# Substitutions in a minibinder against a Bacillaceae DNA-binding protein

The target is a DNA-binding protein from Bacillaceae.

Target sequence: MKEFVYIKPELKRKFIRECVLTSPEAIELLEISRPRLSKMIKDGKIEPAKKSDAISLFLKDDVLLKKEELIKLRKQFRPWETSKGEENDR

Starting binder: ESIQTKLSRLLRMMLNMVEGDRASPKAIRELRAFFEEILRDVRESGEPPTPMQAHALEMASSFLESLEKELA

This is the structural model for those sequences.
């Protein structure tokens, strides 16, 4: 039939709107500083979806996965900070 | 491999199609297969997906349906 299907502009816009974060949004979700985010990118600990000199864009689920990792590390090395109920709601 | 790790890969596969502005029938079938694998993992976990996981799955479902309609 067809060799390929084009991705419709409406689908691209929906994906960007719903699944892509700006650097400030990623920073807020991760609860880290901007220099720490920059270091994580430099160290390859998170891969941007697109990067330019002025802005980085991230996939929301990559940021969510990183957030889970940071929470686990905090429990491992700073257990006194994880005594909040909302972090251990099991 | 965790459900969240698989969801990150799923969205990365979708991003690659968006960046390339096209998808082959094979790539669409592979994306569908991986999506179904994640759905099986969620069912087998015995727990409902988190709201953010559910959003990612809903987005993937809509994305696949749109592409598959164009294949028909």
């Amino acid at each position: 039939m067809k060799e390929f299907v084009y991705i419709k502009p409406e689908l691209k816009r929906k994906f960007i709107r719903e699944c892509v974060l700006t650097s400030p949004e990623a920073i807020e979700l991760l609860e880290i500083s901007r220099p720490r985010l920059s270091k994580m990118i430099k160290d390859g600990k998170i891969e941007p979806a697109k990067k330019s000199d002025a802005i980085s864009l991230f996939l929301k689920d990559d940021v969510l996965l990183k957030k889970e990792e940071l929470i686990k590390l905090r429990k491992q090395f700073r257990p006194w900070e994880t005594s909040k109920g909302e972090e251990n709601d099991r | 491999e965790s459900i969240q790790t698989k969801l990150s890969r799923l969205l990365r596969m979708m991003l690659n199609m968006v960046e390339g502005d096209r998808a082959s029938p094979k790539a669409i079938r592979e994306l569908r297969a991986f999506f179904e694998e994640i759905l099986r993992d969620v069912r087998e976990s015995g727990e409902p997906p988190t709201p953010m996981q559910a959003h990612a799955l809903e987005m993937a479902s809509s994305f696949l349906e749109s592409l598959e309609k164009e294949l028909a």

Every structure and binding effect here is computed, not measured.

## Asp21Tyr + Ala23Ile + Ile28Leu

How does the starting binder respond to these three substitutions?

Result: The modelled interaction gets weaker. In the binder's first loop, Tyr21 rests against target Tyr6 but gives up aspartate's salt bridge to target Lys12 and backbone hydrogen bond to target Ile7. Ile23 keeps its backbone bond with target Val5, while Leu28 nearly loses touch with that residue. No single substitution can be blamed.

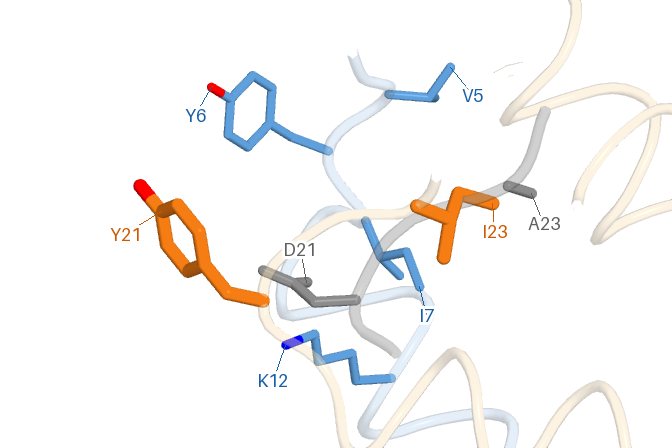
Asp21Tyr and Ala23Ile by target Val5, Tyr6, Ile7 and Lys12, with old side chains gray, new ones orange and target residues blue. Only one of the repeated predictions is pictured each time, with dashes for its possible hydrogen bonds; a bond that most other predictions lack is treated as absent in the text.

## Leu15Val

What does a shorter hydrophobic side chain do in binder helix 1?

Result: Leu15Val is a predicted loss. Like leucine, valine touches target Phe15, Ala49 and Leu59, though perhaps less snugly. Binder Gln4 also loses a hydrogen bond to target Asp61.

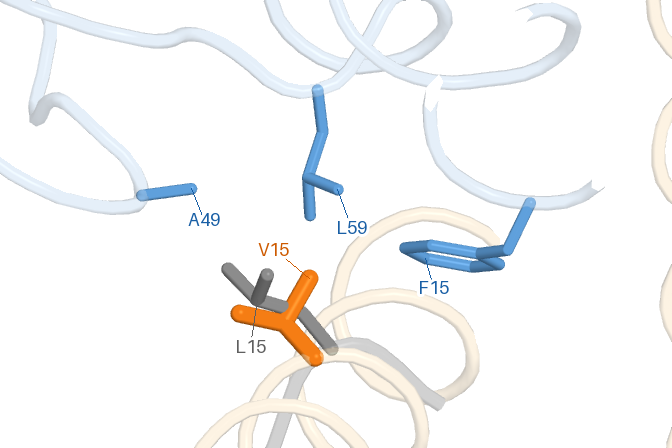
Leu15Val by target Phe15, Ala49 and Leu59.

## Met59Phe

How does an aromatic ring compare with methionine in binder helix 3?

Result: Met59Phe brings a predicted gain and becomes the incumbent. The ring keeps methionine's contacts with target Lys14, Phe15 and Cys19 and takes over packing against target Glu18 from binder His55. Binder Ser62 gains a hydrogen bond to target Lys14. A broad, rigid side chain may cover this target helix better.

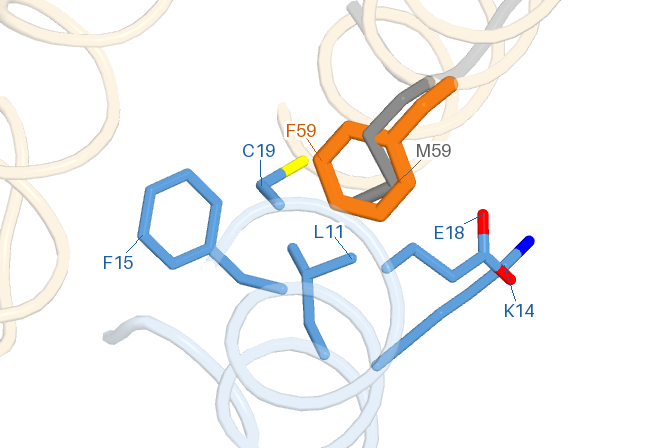
Met59Phe by target Lys14, Phe15, Glu18 and Cys19.

## Arg22Glu + Met52Ile + Ser66Glu

What happens when the binder takes two glutamates and an isoleucine?

Result: The predicted loss is large. Glu22 keeps arginine's contact with target Phe4 but not Tyr6, and Ile52 keeps methionine's contact with target Leu64 but not Lys60. Glu66 touches target Leu11, as serine does.

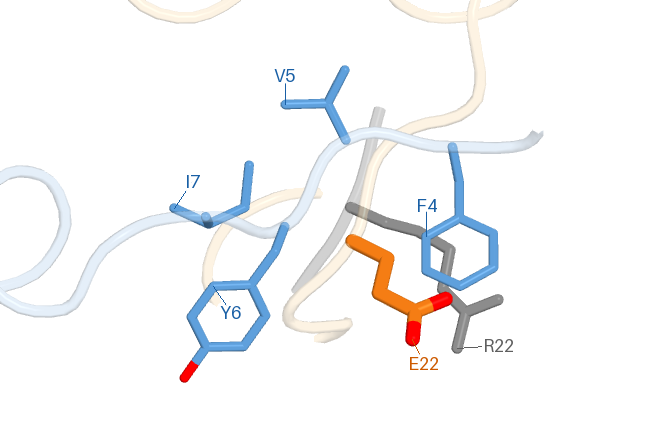
Arg22Glu by target Phe4 and Tyr6.

## Pro25Ala + Met52Ile + Ser66Glu

What if Pro25Ala accompanies those helix 3 substitutions instead?

Result: This mutant weakens the modelled interaction. In binder helix 2, Ala25 forms a backbone hydrogen bond with target Glu3, which proline only grazes, but binder Ile28 leaves target Val5. Ile52 again misses target Lys60, and Glu66 stays against target Leu11.

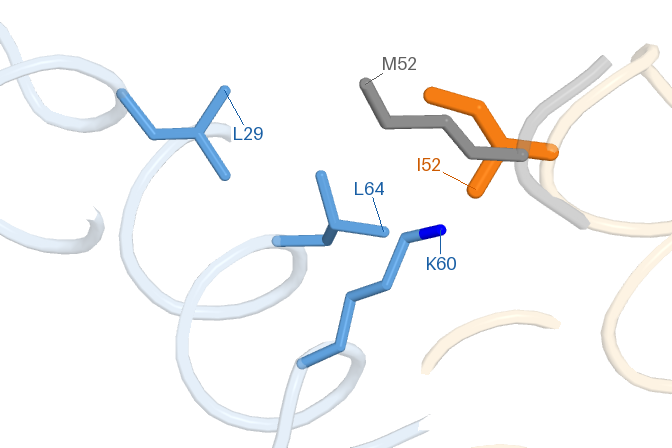
Met52Ile by target Leu29, Lys60 and Leu64.

## Ser8Asn

How does a larger polar residue fare in binder helix 1?

Result: Ser8Asn gives a predicted loss. Asparagine preserves serine's hydrogen bond to target Asp62 and adds packing against target Asp61 and Leu65. However, binder Gln4 and Arg12 lose hydrogen bonds to the target backbone at Asp61 and Glu47, suggesting that the added bulk unsettles its neighbors.

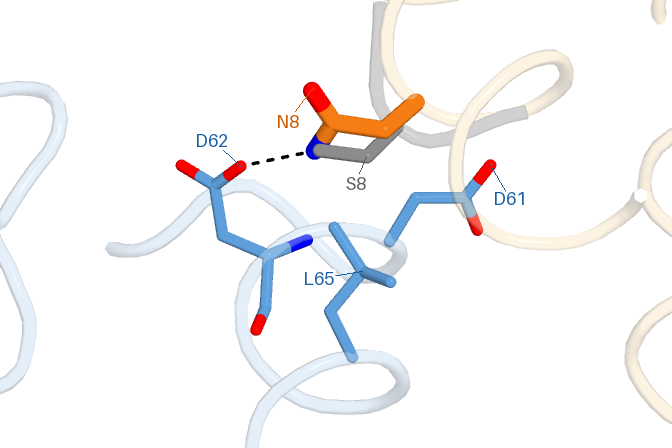
Ser8Asn by target Asp61, Asp62 and Leu65.

## Arg22Glu + Met52Ile + Ala72Gln

What do Arg22Glu and Met52Ile do alongside a glutamine at the binder's end?

Result: The modelled interaction gets much weaker. Gln72 only brushes target Lys2, and Ile52 loses target Lys60. Both large losses so far share Arg22Glu, hinting that arginine suits the target's Phe4 and Tyr6 rings better than an acid does. Yet Glu22 touches both here, so contacts alone do not explain the size.

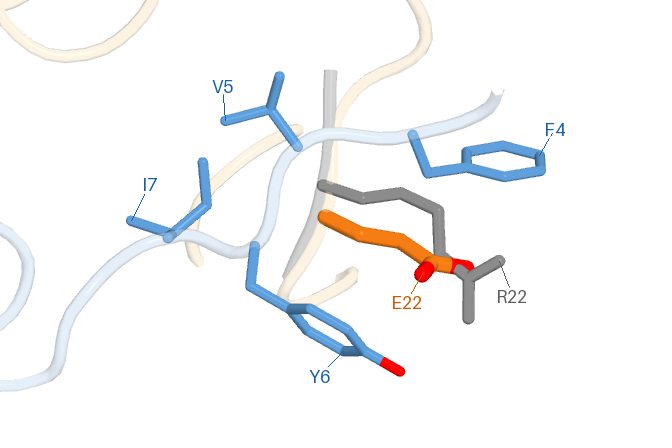
Arg22Glu by target Phe4 and Tyr6.

## Asp21Gly

Does the side chain at binder position 21 matter?

Result: Asp21Gly leaves predicted binding about the same and is not kept. The salt bridge to target Lys12 disappears while the backbone bond to target Ile7 survives, so the charge pair seems dispensable.

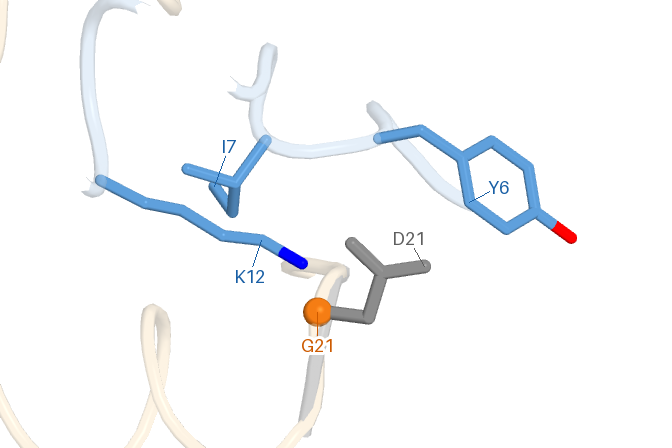
Asp21Gly by target Ile7 and Lys12.

## Leu15Phe + Asp21Gly + Met52Ile

What if two hydrophobic substitutions join that glycine?

Result: A predicted loss follows. Binder Phe15 meets target Phe15, Ala49 and Leu59, finding no partner beyond leucine's. Gly21 drops the salt bridge to target Lys12, and Ile52 the contact with target Lys60.

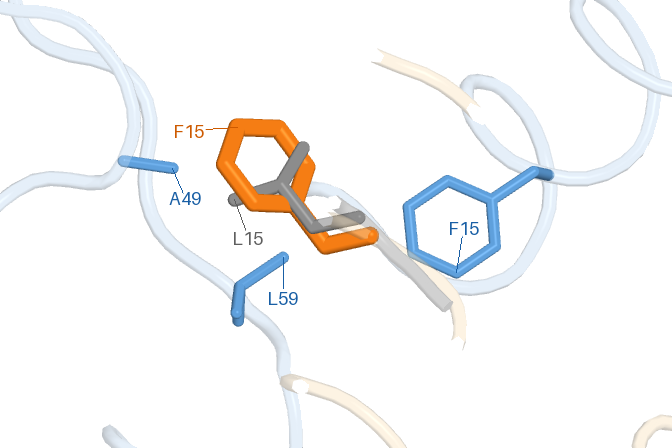
Binder Leu15Phe by target Phe15, Ala49 and Leu59.

## Met52Ile

What does Met52Ile do alone?

Result: It weakens the modelled interaction. Isoleucine retains target Leu64 but not Lys60, and binder Ser62 loses its bond to target Lys14. Methionine's longer, flexible chain probably fits better, so this substitution may have contributed to the earlier losses that include it.

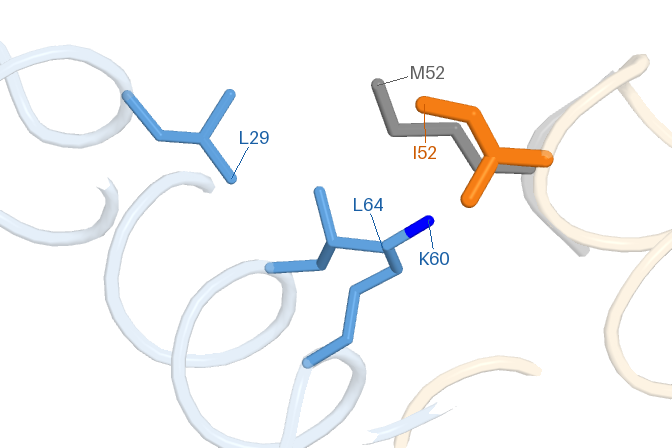
Met52Ile by target Leu29, Lys60 and Leu64.

## Leu15Ser + Arg22Asn + Glu70Ile

How does the binder fare with a polar residue at 15 and two charges removed?

Result: The combination is a predicted loss. Ser15 no longer reaches target Ala49, nor Asn22 target Tyr6. Ile70 stays against target Val5 but lacks glutamate's salt bridge to target Lys8 and backbone bond to target Lys2. Any of these could contribute.

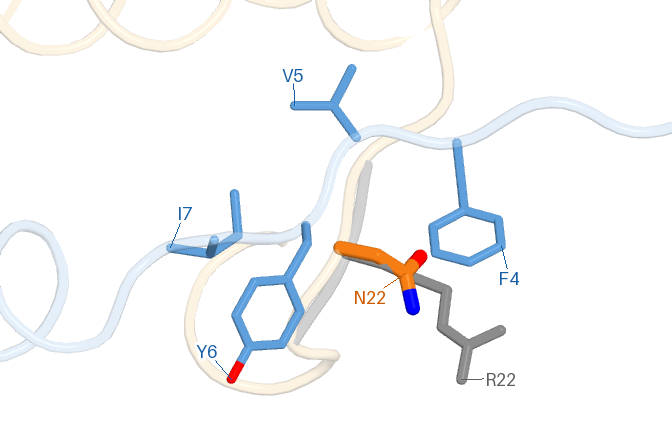
Arg22Asn by target Phe4 and Tyr6.

## Pro25Ala

What comes of replacing only the proline in binder helix 2?

Result: Pro25Ala makes little predicted difference, and the incumbent stays. Alanine again bonds to the backbone of target Glu3 while binder Ile28 loses target Val5, changes that may cancel.

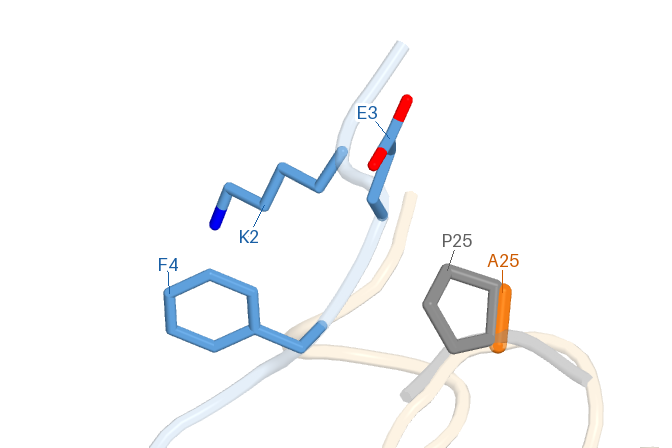
Pro25Ala by target Lys2, Glu3 and Phe4.

## Leu11Ala + Ala56Glu + Glu70Asp

What follows from shortening two binder side chains and adding an acid?

Result: The modelled interaction gets stronger, making this mutant the incumbent. Ala11 keeps leucine's contacts with target Leu59 and Asp61 but not Cys19. Glu56 forms a salt bridge to target Lys60 that alanine cannot, although it lies near the like charge of target Asp61. Asp70 preserves the salt bridge to target Lys8. This mutant alone cannot apportion the credit.

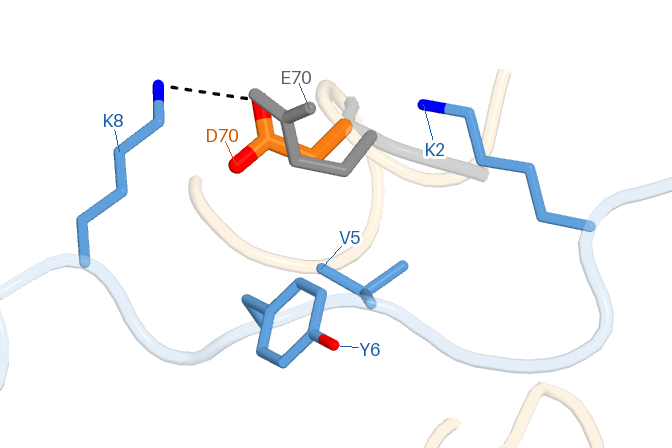
Glu70Asp by target Lys2, Val5 and Lys8.

## Ala11Leu

What if leucine returns to binder position 11?

Result: Ala11Leu causes a large predicted loss. Leucine regains target Cys19, but binder Leu7 loses its packing against target Asp61, and binder Gln4 its hydrogen bond to that residue's backbone. Alanine therefore matters in this design, perhaps by letting helix 1 settle closer to the target.

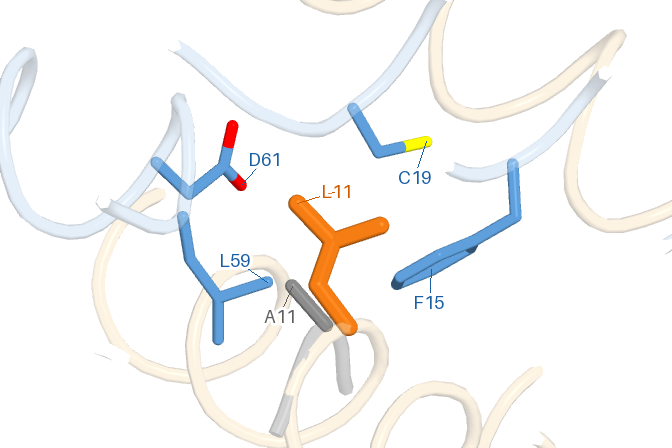
Ala11Leu by target Cys19, Leu59 and Asp61.

## Leu7Ala + Ala11Leu + Glu56Ala

How does that leucine fare with alanines at binder positions 7 and 56?

Result: The modelled interaction is again much weaker. Binder Leu11 touches target Cys19, but Ala7 and Ala56 scarcely reach target Asp61, and the salt bridge to target Lys60 is gone. Trimming these side chains apparently does not compensate for the leucine.

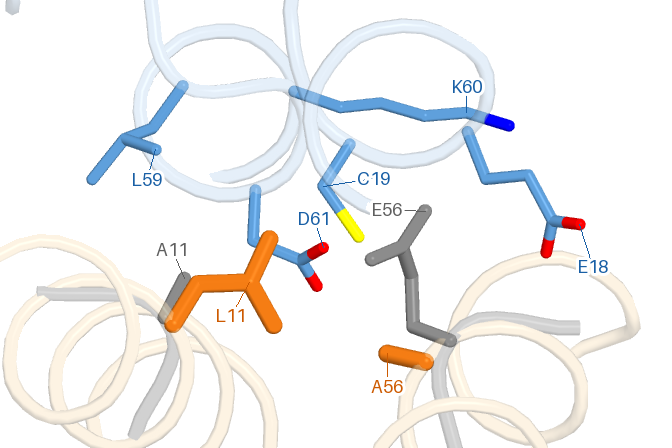
Ala11Leu and Glu56Ala by target Cys19, Leu59, Lys60 and Asp61.

## Asp21Gly

How does the current incumbent respond to glycine in its loop?

Result: Predicted binding is essentially unchanged, and Asp21 stays. As before, glycine forfeits the salt bridge to target Lys12 while holding the backbone bond to target Ile7.

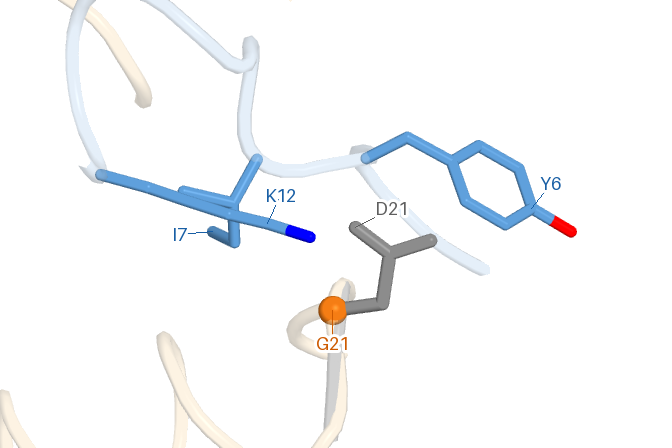
Asp21Gly by target Ile7 and Lys12.

## Ser66Glu

What does glutamate at binder position 66 do on its own?

Result: Ser66Glu is about neutral in the prediction and is not adopted. Either side chain lies against target Leu11, so the earlier losses involving it probably came from the accompanying substitutions.

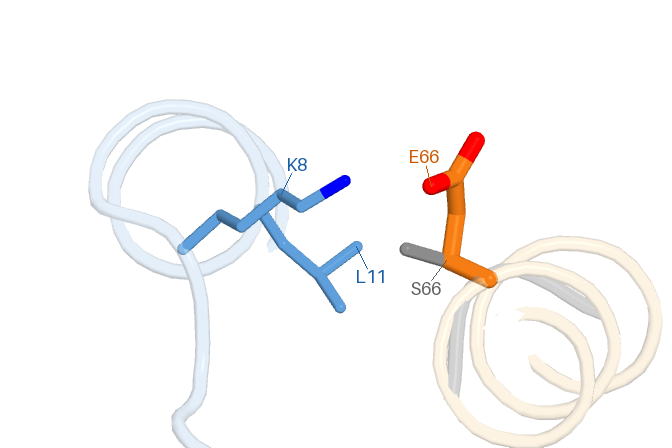
Ser66Glu by target Lys8 and Leu11.

## Leu11Ala + Ala56Glu + Met59Phe + Glu70Asp

The best design carries these four substitutions, a large predicted gain over the start, and its interface is modelled with confidence.

Final binder: ESIQTKLSRLARMMLNMVEGDRASPKAIRELRAFFEEILRDVRESGEPPTPMQAHELEFASSFLESLEKDLA

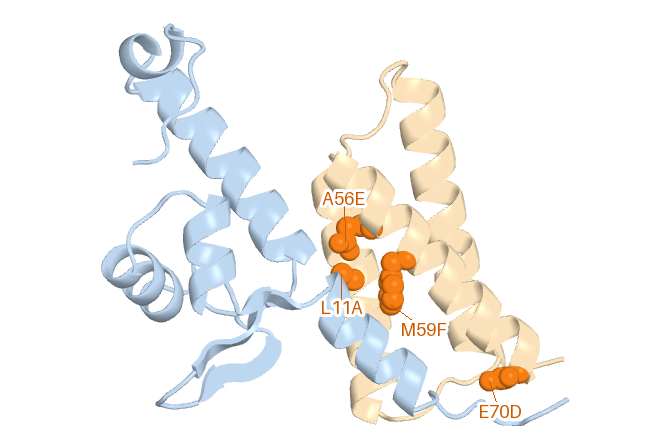
The final complex, with the target pale blue, the binder pale orange and side chains that differ from the start as orange spheres.

## What this target wants from a binder

The predictions favor phenylalanine at binder position 59, against the target helix bearing Phe15, and a small alanine at position 11, beside target Leu59 and Asp61. In binder helix 1, they prefer leucine to valine at 15 for hydrophobic packing, and serine to asparagine at 8, where it joins Gln4 and Arg12 in bonding to target Asp61 and Asp62. In helix 3, they prefer a flexible methionine to isoleucine at 52. Acids at 56 and 70 pair with target Lys60 and Lys8, though neither is tested alone.

The binder loop holds target Ile7 and Val5 through backbone bonds from positions 21 and 23, with Arg22 apparently suited to the neighboring aromatic rings. Positions 21, 25 and 66 tolerate the single substitutions tried. The predictions argue most strongly against restoring leucine at 11 and, on evidence from combined substitutions only, against glutamate at 22.